Antibody variants against translation initiation factor IF-1

The target is translation initiation factor IF-1: MNAFTAEGTVTDCLRSATFRVELTNGHTVLAHLSGRVRKNYIKVMLGDRVQVELSPYDLTKGRITYRFRT

The starting antibody Fv, with VH and VL each numbered sequentially, is: VH: EVQLVESGGGLVQPGGSLRLSCAASGFTVSDYLMNWVRQAPGKGLEWVGQIKPKWLSSTTHYAESVKGRFTISRDDSKNSLYLQMNSLKTEDTAVYYCARHAWDKDYDYYYWGQGTTVTVSS VL: DIVMTQTPLSLSVTPGQPASISCKSSQSVEDDGVFTFLNWVLQKPGQSPQRLIYEASIRDSGVPDRFSGSGSGTDFTLKISRVEAEDVGVYYCMQFYESWTFGQGTKLEIK

A model of the two together, with the target as the first chain:
Amino acid sequence: MNAFTAEGTVTDCLRSATFRVELTNGHTVLAHLSGRVRKNYIKVMLGDRVQVELSPYDLTKGRITYRFRT
Amino acid sequence: EVQLVESGGGLVQPGGSLRLSCAASGFTVSDYLMNWVRQAPGKGLEWVGQIKPKWLSSTTHYAESVKGRFTISRDDSKNSLYLQMNSLKTEDTAVYYCARHAWDKDYDYYYWGQGTTVTVSS
Amino acid sequence: DIVMTQTPLSLSVTPGQPASISCKSSQSVEDDGVFTFLNWVLQKPGQSPQRLIYEASIRDSGVPDRFSGSGSGTDFTLKISRVEAEDVGVYYCMQFYESWTFGQGTKLEIK
């Protein structure tokens, strides 16, 4: 099964290193940091633009795979 | 008000075909992840398959038990979801539900229709 | 395929007494230990299924607080602290980590 990626903005920082992300189409997901982002010590904060990999069977969940600069 | 109404169920012989419909109201069906779930008489629930929203290219996925025989489609002009069932087997006898996955975890609900009955019997 | 196994398959409970339902998955239904793709669904007599609990432990809107979910990895539990007559029906656990699969169901009846 192929995951889909989308871009969004972090609208809330939640407990346990999870984030609410609003995608460009208004869809909201809960996302955690991918292993790559964690391994590279990339910090994600409120207002950051991010790339999210969506869960294939639950579109309300995802992984943050990239943080865009500015 | 969100509603899902399934129709098109009936009696069909093994090897036959049947097309189920799910008419949606209160939301735009192409914006949502939509699922078909079935329940054989006296048995539990079984996922049949799903169609992704249009913004995720409307890709479909199926349970192995129906792959190759069933096809999920959507008609945006009629705000409706369909299940085309071919090469039907007696094991496909069930009540079939369409179900909408939530758009937003905090602001939306999963919705199920009332179901439509398919009986596959000689 | 991830197989979901529920025990017991049937419960008969005196009103006011607790009930507990176990659900075990053949593989982990967690994403990196952060998200748990496990819901509890109730089908009341003559009705369509309705979600009760999502993410193993979070009650859906309008679900009484006597319902609680717990567990992680492969072992999950639904508890009803005080069973009421309106709680009758069939309870299913379901996973949606890989595909969707449901447990066999647990029928709850009042003694």
């Amino acid at each position: 099964m192929n995951a889909f990626t989308a871009e969004g903005t972090v609208t809330d920082c939640l407990r346990s290193a999870t984030f609410r992300v609003e995608l460009t189409n208004g869809h909201t997901v809960l996302a955690h940091l991918s292993g790559r982002v964690r391994k590279n010590y990339i910090k994600v904060m409120l207002g950051d633009r991010v790339q999210v990999e969506l869960s294939p069977y639950d579109l309300t969940k995802g992984r943050i795979t990239y943080r865009f600069r500015t | 008000e969100v509603q899902l109404v399934e129709s098109g169920g009936g009696l069909v012989q093994p090897g036959g075909s049947l097309r189920l419909s799910c008419a949606a109201s209160g939301f735009t069906v192409s914006d949502y992840l939509m699922n078909w779930v079935r329940q054989a008489p006296g048995k539990g629930l079984e996922w049949v398959g799903q169609i992704k929203p249009k913004w995720l290219s409307s890709t479909t996925h199926y349970a192995e038990s129906v792959k190759g025989r069933f096809t999920i489609s959507r008609d945006d002009s009629k705000n409706s979801l369909y299940l085309q069932m071919n090469s039907l087997k007696t094991e496909d006898t069930a009540v079939y539900y369409c179900a909408r996955h939530a758009w937003d975890k905090d602001y939306d609900y999963y919705y199920w229709g009332q179901g439509t009955t398919v009986t596959v019997s000689s | 395929d991830i197989v979901m196994t529920q025990t017991p398959l049937s419960l008969s409970v005196t009103p006011g007494q607790p009930a507990s339902i176990s659900c075990k998955s053949s593989q982990s239904v967690e994403d990196d230990g952060v998200f748990t793709f496990l819901n509890w669904v109730l089908q009341k007599p003559g009705q369509s299924p309705q979600r009760l609990i999502y993410e193993a432990s979070i009650r859906d809107s309008g679900v009484p607080d006597r319902f609680s979910g717990s567990g992680s990895g492969t072992d999950f539990t639904l508890k009803i602290s005080r069973v009421e007559a309106e709680d009758v029906g069939v309870y299913y656990c379901m996973q949606f980590y890989e595909s969707w699969t449901f447990g066999q169901g647990t029928k709850l009846e009042i003694k």

All structures and effects on binding described here are computed predictions, and none comes from experiment.

The first mutant carries VL Y97F, in CDR-L3, and its predicted binding is unchanged. Tyrosine only grazes target Y57, and phenylalanine does the same, so the hydroxyl appears to contribute little. Contacts shift elsewhere, including the loss of a salt bridge between VL D32 and target R63, with no clear net effect. The starting design remains the reference, the best design so far, from which each mutant is made and against which it is judged.

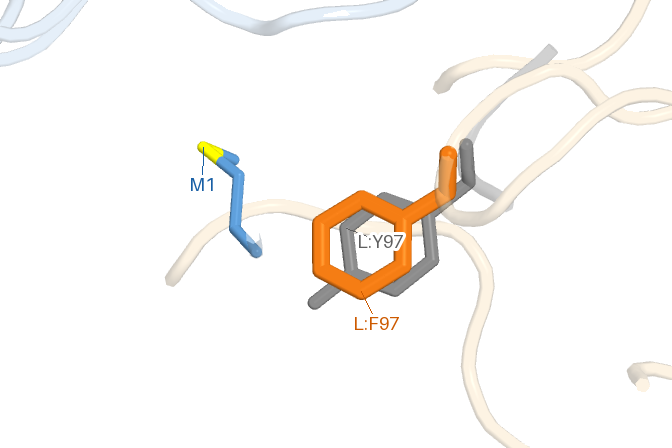
VL Y97F is shown with target M1, with the old side chain in gray, the new one in orange and the target in blue. In every panel, a dashed line is a polar contact in that particular model; a bond that most other predictions lack is treated as absent in the text.

The replacement VL D32E, in CDR-L1, is predicted to be advantageous. Aspartate lies against target H32 and forms a salt bridge with target R63. Glutamate rests against both residues and, in place of the salt bridge, makes a hydrogen bond to the backbone of target G35. The charge is the same, so the gain probably comes from the extra methylene, which lets the carboxylate reach this helical part of the target. This mutant becomes the reference.

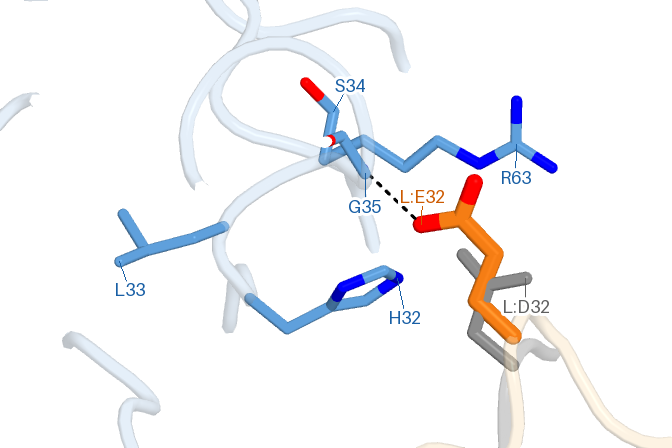
VL D32E is shown with target H32, L33, S34, G35 and R63.

With VL F35W, also in CDR-L1, predicted binding is reduced. Phenylalanine sits on a patch formed by target T18, L30, A31, H32 and K61. Tryptophan covers the same residues and adds a hydrogen bond to the backbone of target G62, so the contacts alone do not explain the loss. The larger ring may fit only with some strain. VL F35 is retained.

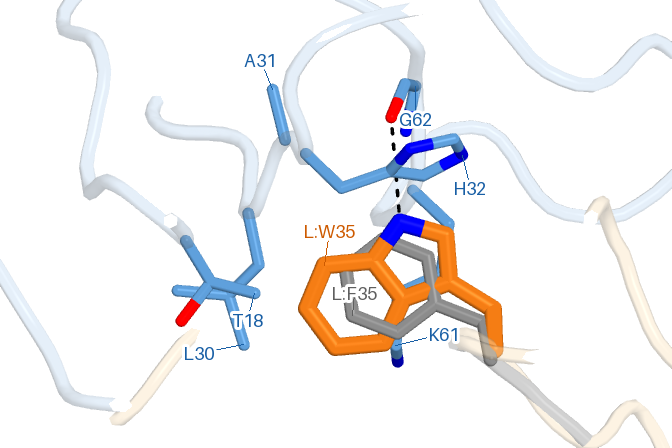
VL F35W is shown among target T18, L30, A31, H32, K61 and G62.

VL Y97V is predicted to be damaging. In the reference, tyrosine brushes target Y57 and R63, whereas valine keeps only a marginal contact with Y57. Such light contacts hardly account for the result. Since phenylalanine is tolerated here, an aromatic ring may support the shape of CDR-L3 in a way that a short, branched side chain cannot. The reference keeps its tyrosine.

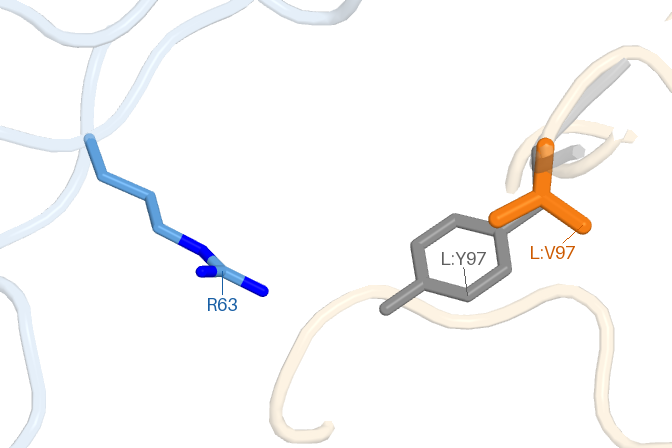
VL Y97V is shown with target R63.

In the mutant VL E32T, predicted binding is greatly reduced. Threonine still touches target H32, but gives up both the contact with target R63 and the hydrogen bond to the G35 backbone. It is shorter than glutamate and carries no charge to complement the nearby arginine. Taken with the aspartate comparison, this suggests that reach matters here, probably together with negative charge. VL E32 stays.

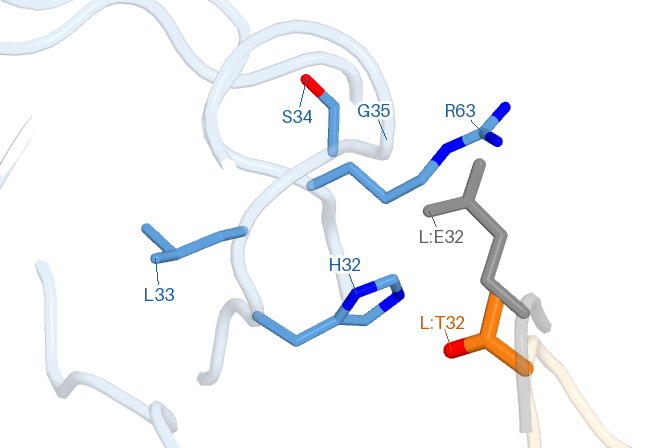
VL E32T is shown beside target H32 through G35 and R63.

The replacement VL F35Y is predicted to be severely damaging. Tyrosine holds the contacts with target L30, A31, H32 and K61 but loses T18, and farther away VH W47 parts from target Y57. A new salt bridge between VL E32 and target R63 does not compensate. The added hydroxyl may lack room or be costly to strip of water. As with tryptophan, the site seems to resist a side chain larger than phenylalanine, and the reference stands.

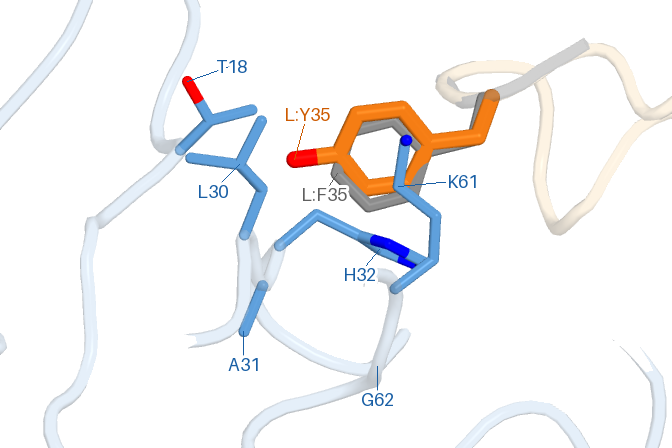
VL F35Y is shown with target T18, L30, A31, H32, K61 and G62.

VH H101N, in CDR-H3, leaves predicted binding unchanged. Histidine lies against target D58, while asparagine instead forms a hydrogen bond to the backbone of neighboring Y57. One interaction with this target loop appears to substitute for another of similar worth. The replacement is not carried forward.

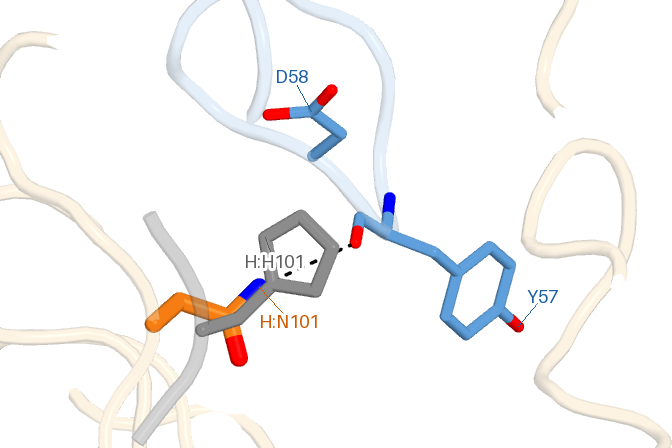
VH H101N is shown next to target Y57 and D58.

With VL W100P, in CDR-L3, predicted binding is improved. Proline contacts target Y57, as tryptophan does, and the new interactions arise in CDR-H2: VH W55 hydrogen-bonds to target H27, VH L56 meets target L54, and VH T59 meets target F4. Proline is compact and restricts the backbone, so it may let the target settle more closely against VH while still offering Y57 a nonpolar surface. This mutant is the new reference.

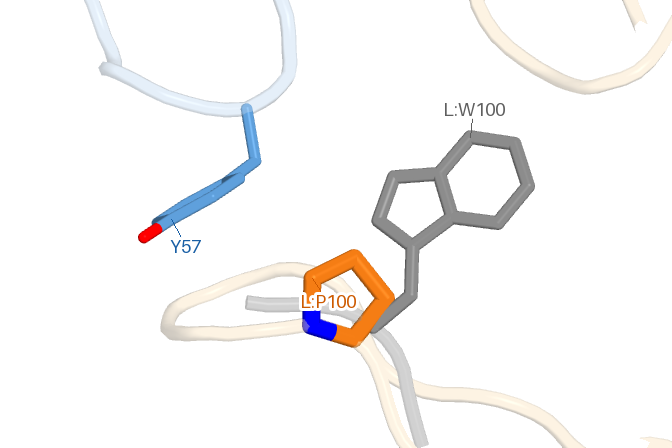
VL W100P is shown with target Y57.

A double mutant combines VH K52L, in CDR-H2, with VL F96E, in CDR-L3, and the pair is predicted to be advantageous. Leucine preserves the lysine's contact with target F4, a natural partner for a nonpolar side chain. The lysine's hydrogen bond to the backbone of target P56 disappears, but VH Q50 now bonds to that backbone. In VL, glutamate gives up the phenylalanine's contacts with target Y57 and D58 and places its negative charge close to that of D58, which would ordinarily be unfavorable. The bond from VH W55 to target H27 is also lost. These contacts do not readily explain the gain, and neither replacement can be credited alone. Both enter the reference.

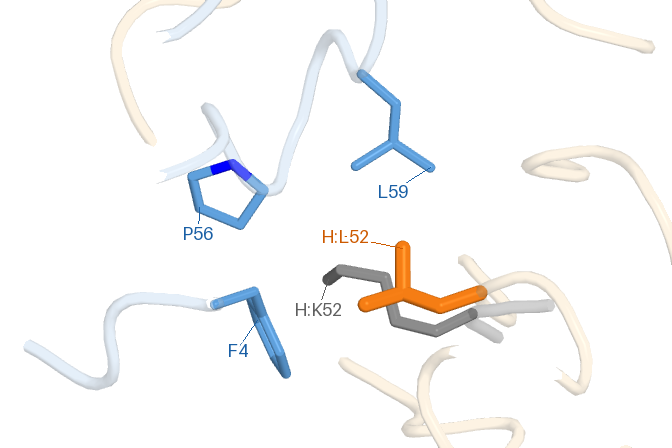
VH K52L is shown with target F4, P56 and L59.

VL F35L is predicted to be tolerated. Leucine stays in contact with target L30, H32 and K61 but no longer reaches T18 or A31, while VL E96 comes to rest against target D58. An aromatic ring thus seems dispensable at VL 35. A smaller side chain fares better here than the larger ones, although those are judged against an earlier reference. With no gain predicted, phenylalanine remains.

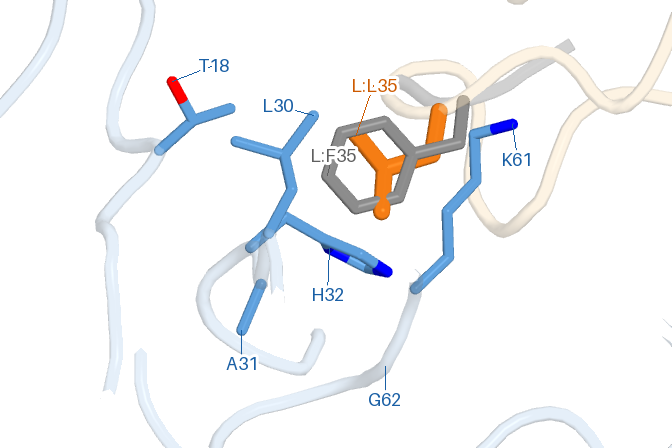
VL F35L is shown among target T18, L30, A31, H32, K61 and G62.

For VL S99L, in CDR-L3, predicted binding is unchanged. Serine forms a hydrogen bond with target Y57, and leucine exchanges it for nonpolar contact with the same residue. Tyrosine offers both a hydroxyl and a ring, which may explain why either partner serves. The reference keeps serine.

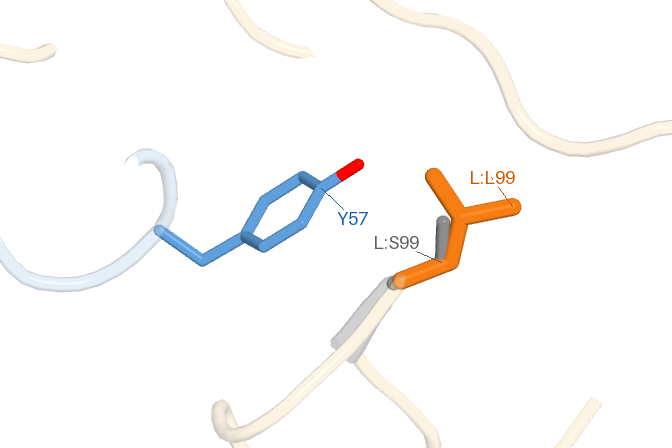
VL S99L is shown beside target Y57.

The replacement VH D104S, in CDR-H3, is predicted to be tolerated. Aspartate only skims target H27 and T28, whereas serine sits against T28 and hydrogen-bonds to its backbone. Meanwhile VH W103 loses touch with target L59. The changes may offset each other, or the new bond may be worth little more than one to water. The replacement is not adopted.

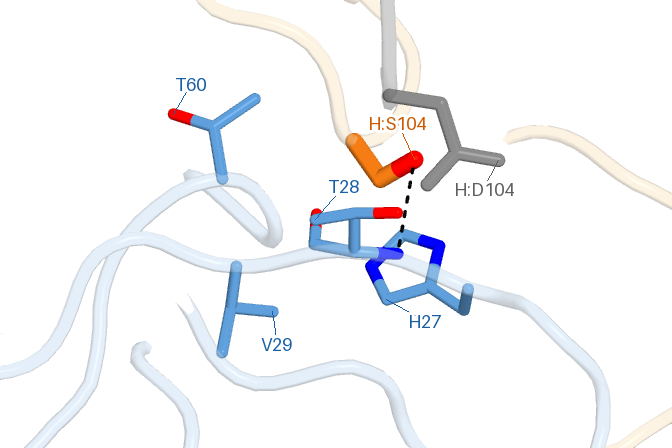
VH D104S is shown with target H27, T28, V29 and T60.

When VH W103L and VH Y107L are made together in CDR-H3, predicted binding is unchanged. Tryptophan hydrogen-bonds to target H27 and spreads across H27, V29, L59 and T60, while its replacement touches only H27. Tyrosine leans on target T60, and the leucine in its place finds no lasting partner. The loss of so much contact at no evident cost suggests that these rings contribute less than their size implies. The reference retains both.

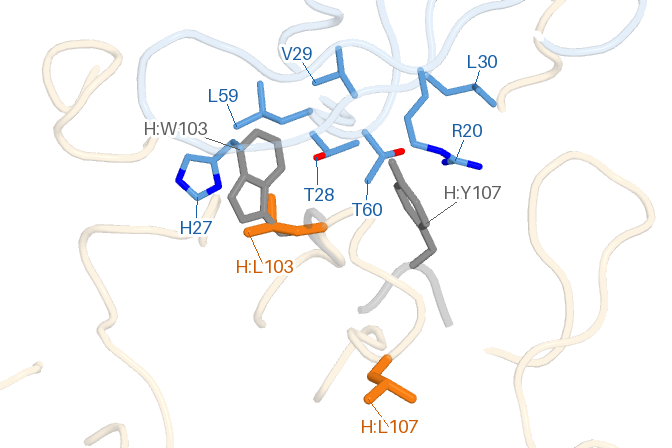
VH W103L and VH Y107L are shown with target R20, H27 through L30, L59 and T60.

The combination of VH D31T, in CDR-H1, and VL F35Q is predicted to be tolerated. Neither residue at VH 31 engages the target consistently. At VL 35, glutamine trades most of the ring's nonpolar contact for hydrogen bonds to target H32 and the L30 backbone, while still touching K61. Nearby, VL D31 comes against target H32, and VL E32 exchanges its close contact with H32 for a hydrogen bond and gains a salt bridge to target R63. This polar network may stand in for the ring, though the two replacements are not assessed separately. Neither is carried forward.

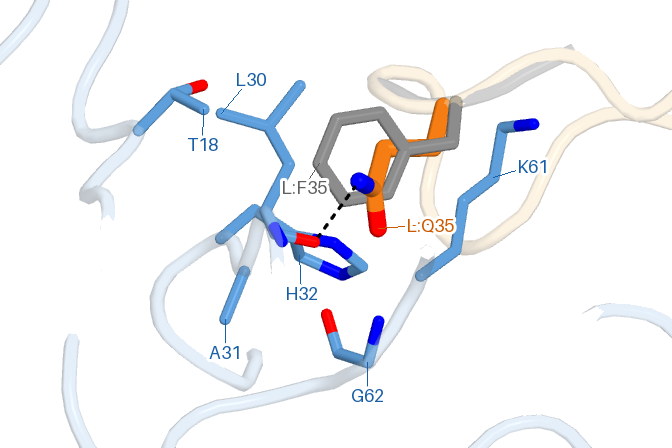
VL F35Q is shown with target T18, L30, A31, H32, K61 and G62.

VH W103L on its own leaves predicted binding unchanged. Leucine touches target H27 and L59 but lacks the tryptophan's hydrogen bond to H27 and its contacts with V29 and T60. In agreement with the double mutant at VH 103 and 107, the indole appears unnecessary. The reference stays as it is.

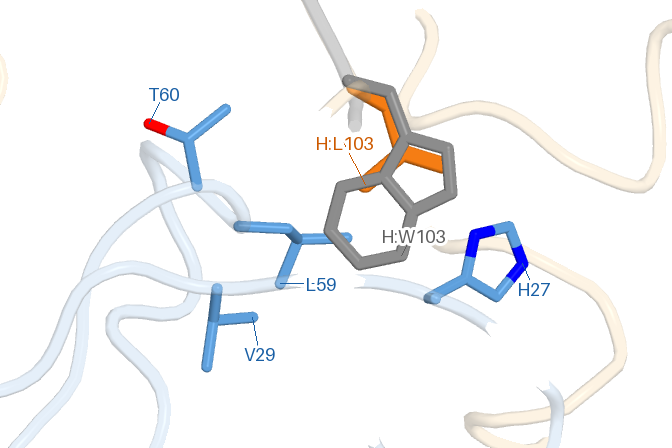
VH W103L is shown with target H27, V29, L59 and T60.

The best design of the series carries VH K52L with VL D32E, F96E and W100P, and its predicted binding is greatly improved over that of the starting design. Its sequence is: VH: EVQLVESGGGLVQPGGSLRLSCAASGFTVSDYLMNWVRQAPGKGLEWVGQILPKWLSSTTHYAESVKGRFTISRDDSKNSLYLQMNSLKTEDTAVYYCARHAWDKDYDYYYWGQGTTVTVSS VL: DIVMTQTPLSLSVTPGQPASISCKSSQSVEDEGVFTFLNWVLQKPGQSPQRLIYEASIRDSGVPDRFSGSGSGTDFTLKISRVEAEDVGVYYCMQEYESPTFGQGTKLEIK

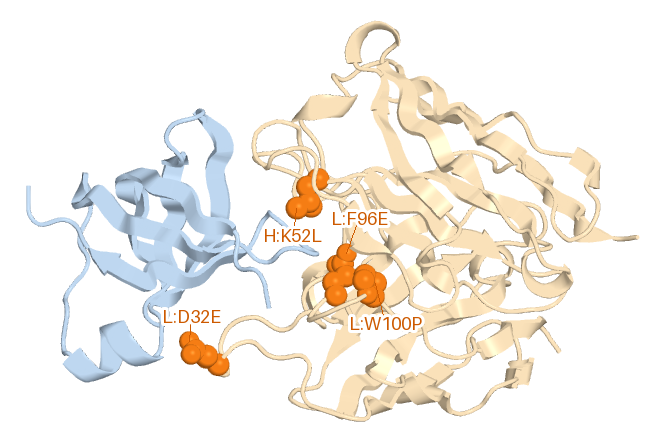
The whole final complex is shown with the target in pale blue, the antibody in pale orange and the side chains that differ from the start as orange spheres.

In this confidently modelled complex, CDR-L1 engages the target surface around L30, H32, G35, K61 and R63, with salt bridges from VL D31 to R63 and from VL E55, in CDR-L2, to K61. The target loop from S55 to T60 lies against both antibody chains, with Y57 contacted by VH L33, W47, Q50 and H61 and by VL S99 and P100. Nonpolar side chains at VH 52, 55 and 56 cover target F4, L23 and L54. Many of these antibody positions are never varied, so their roles rest on the modelled structure alone.

The predictions favor a long, acidic side chain at VL 32 and one no bulkier than phenylalanine at VL 35, where leucine also serves, as does glutamine in the pair examined. They favor an aromatic ring at VL 97, proline over tryptophan at VL 100, and leucine at VH 52 jointly with glutamate at VL 96. They are indifferent to the replacements examined in CDR-H3 and at VL 99, where contacts come and go with little effect. The residues they weigh against are valine at VL 97, tryptophan at VL 35 and, most strongly, tyrosine at VL 35 and threonine at VL 32.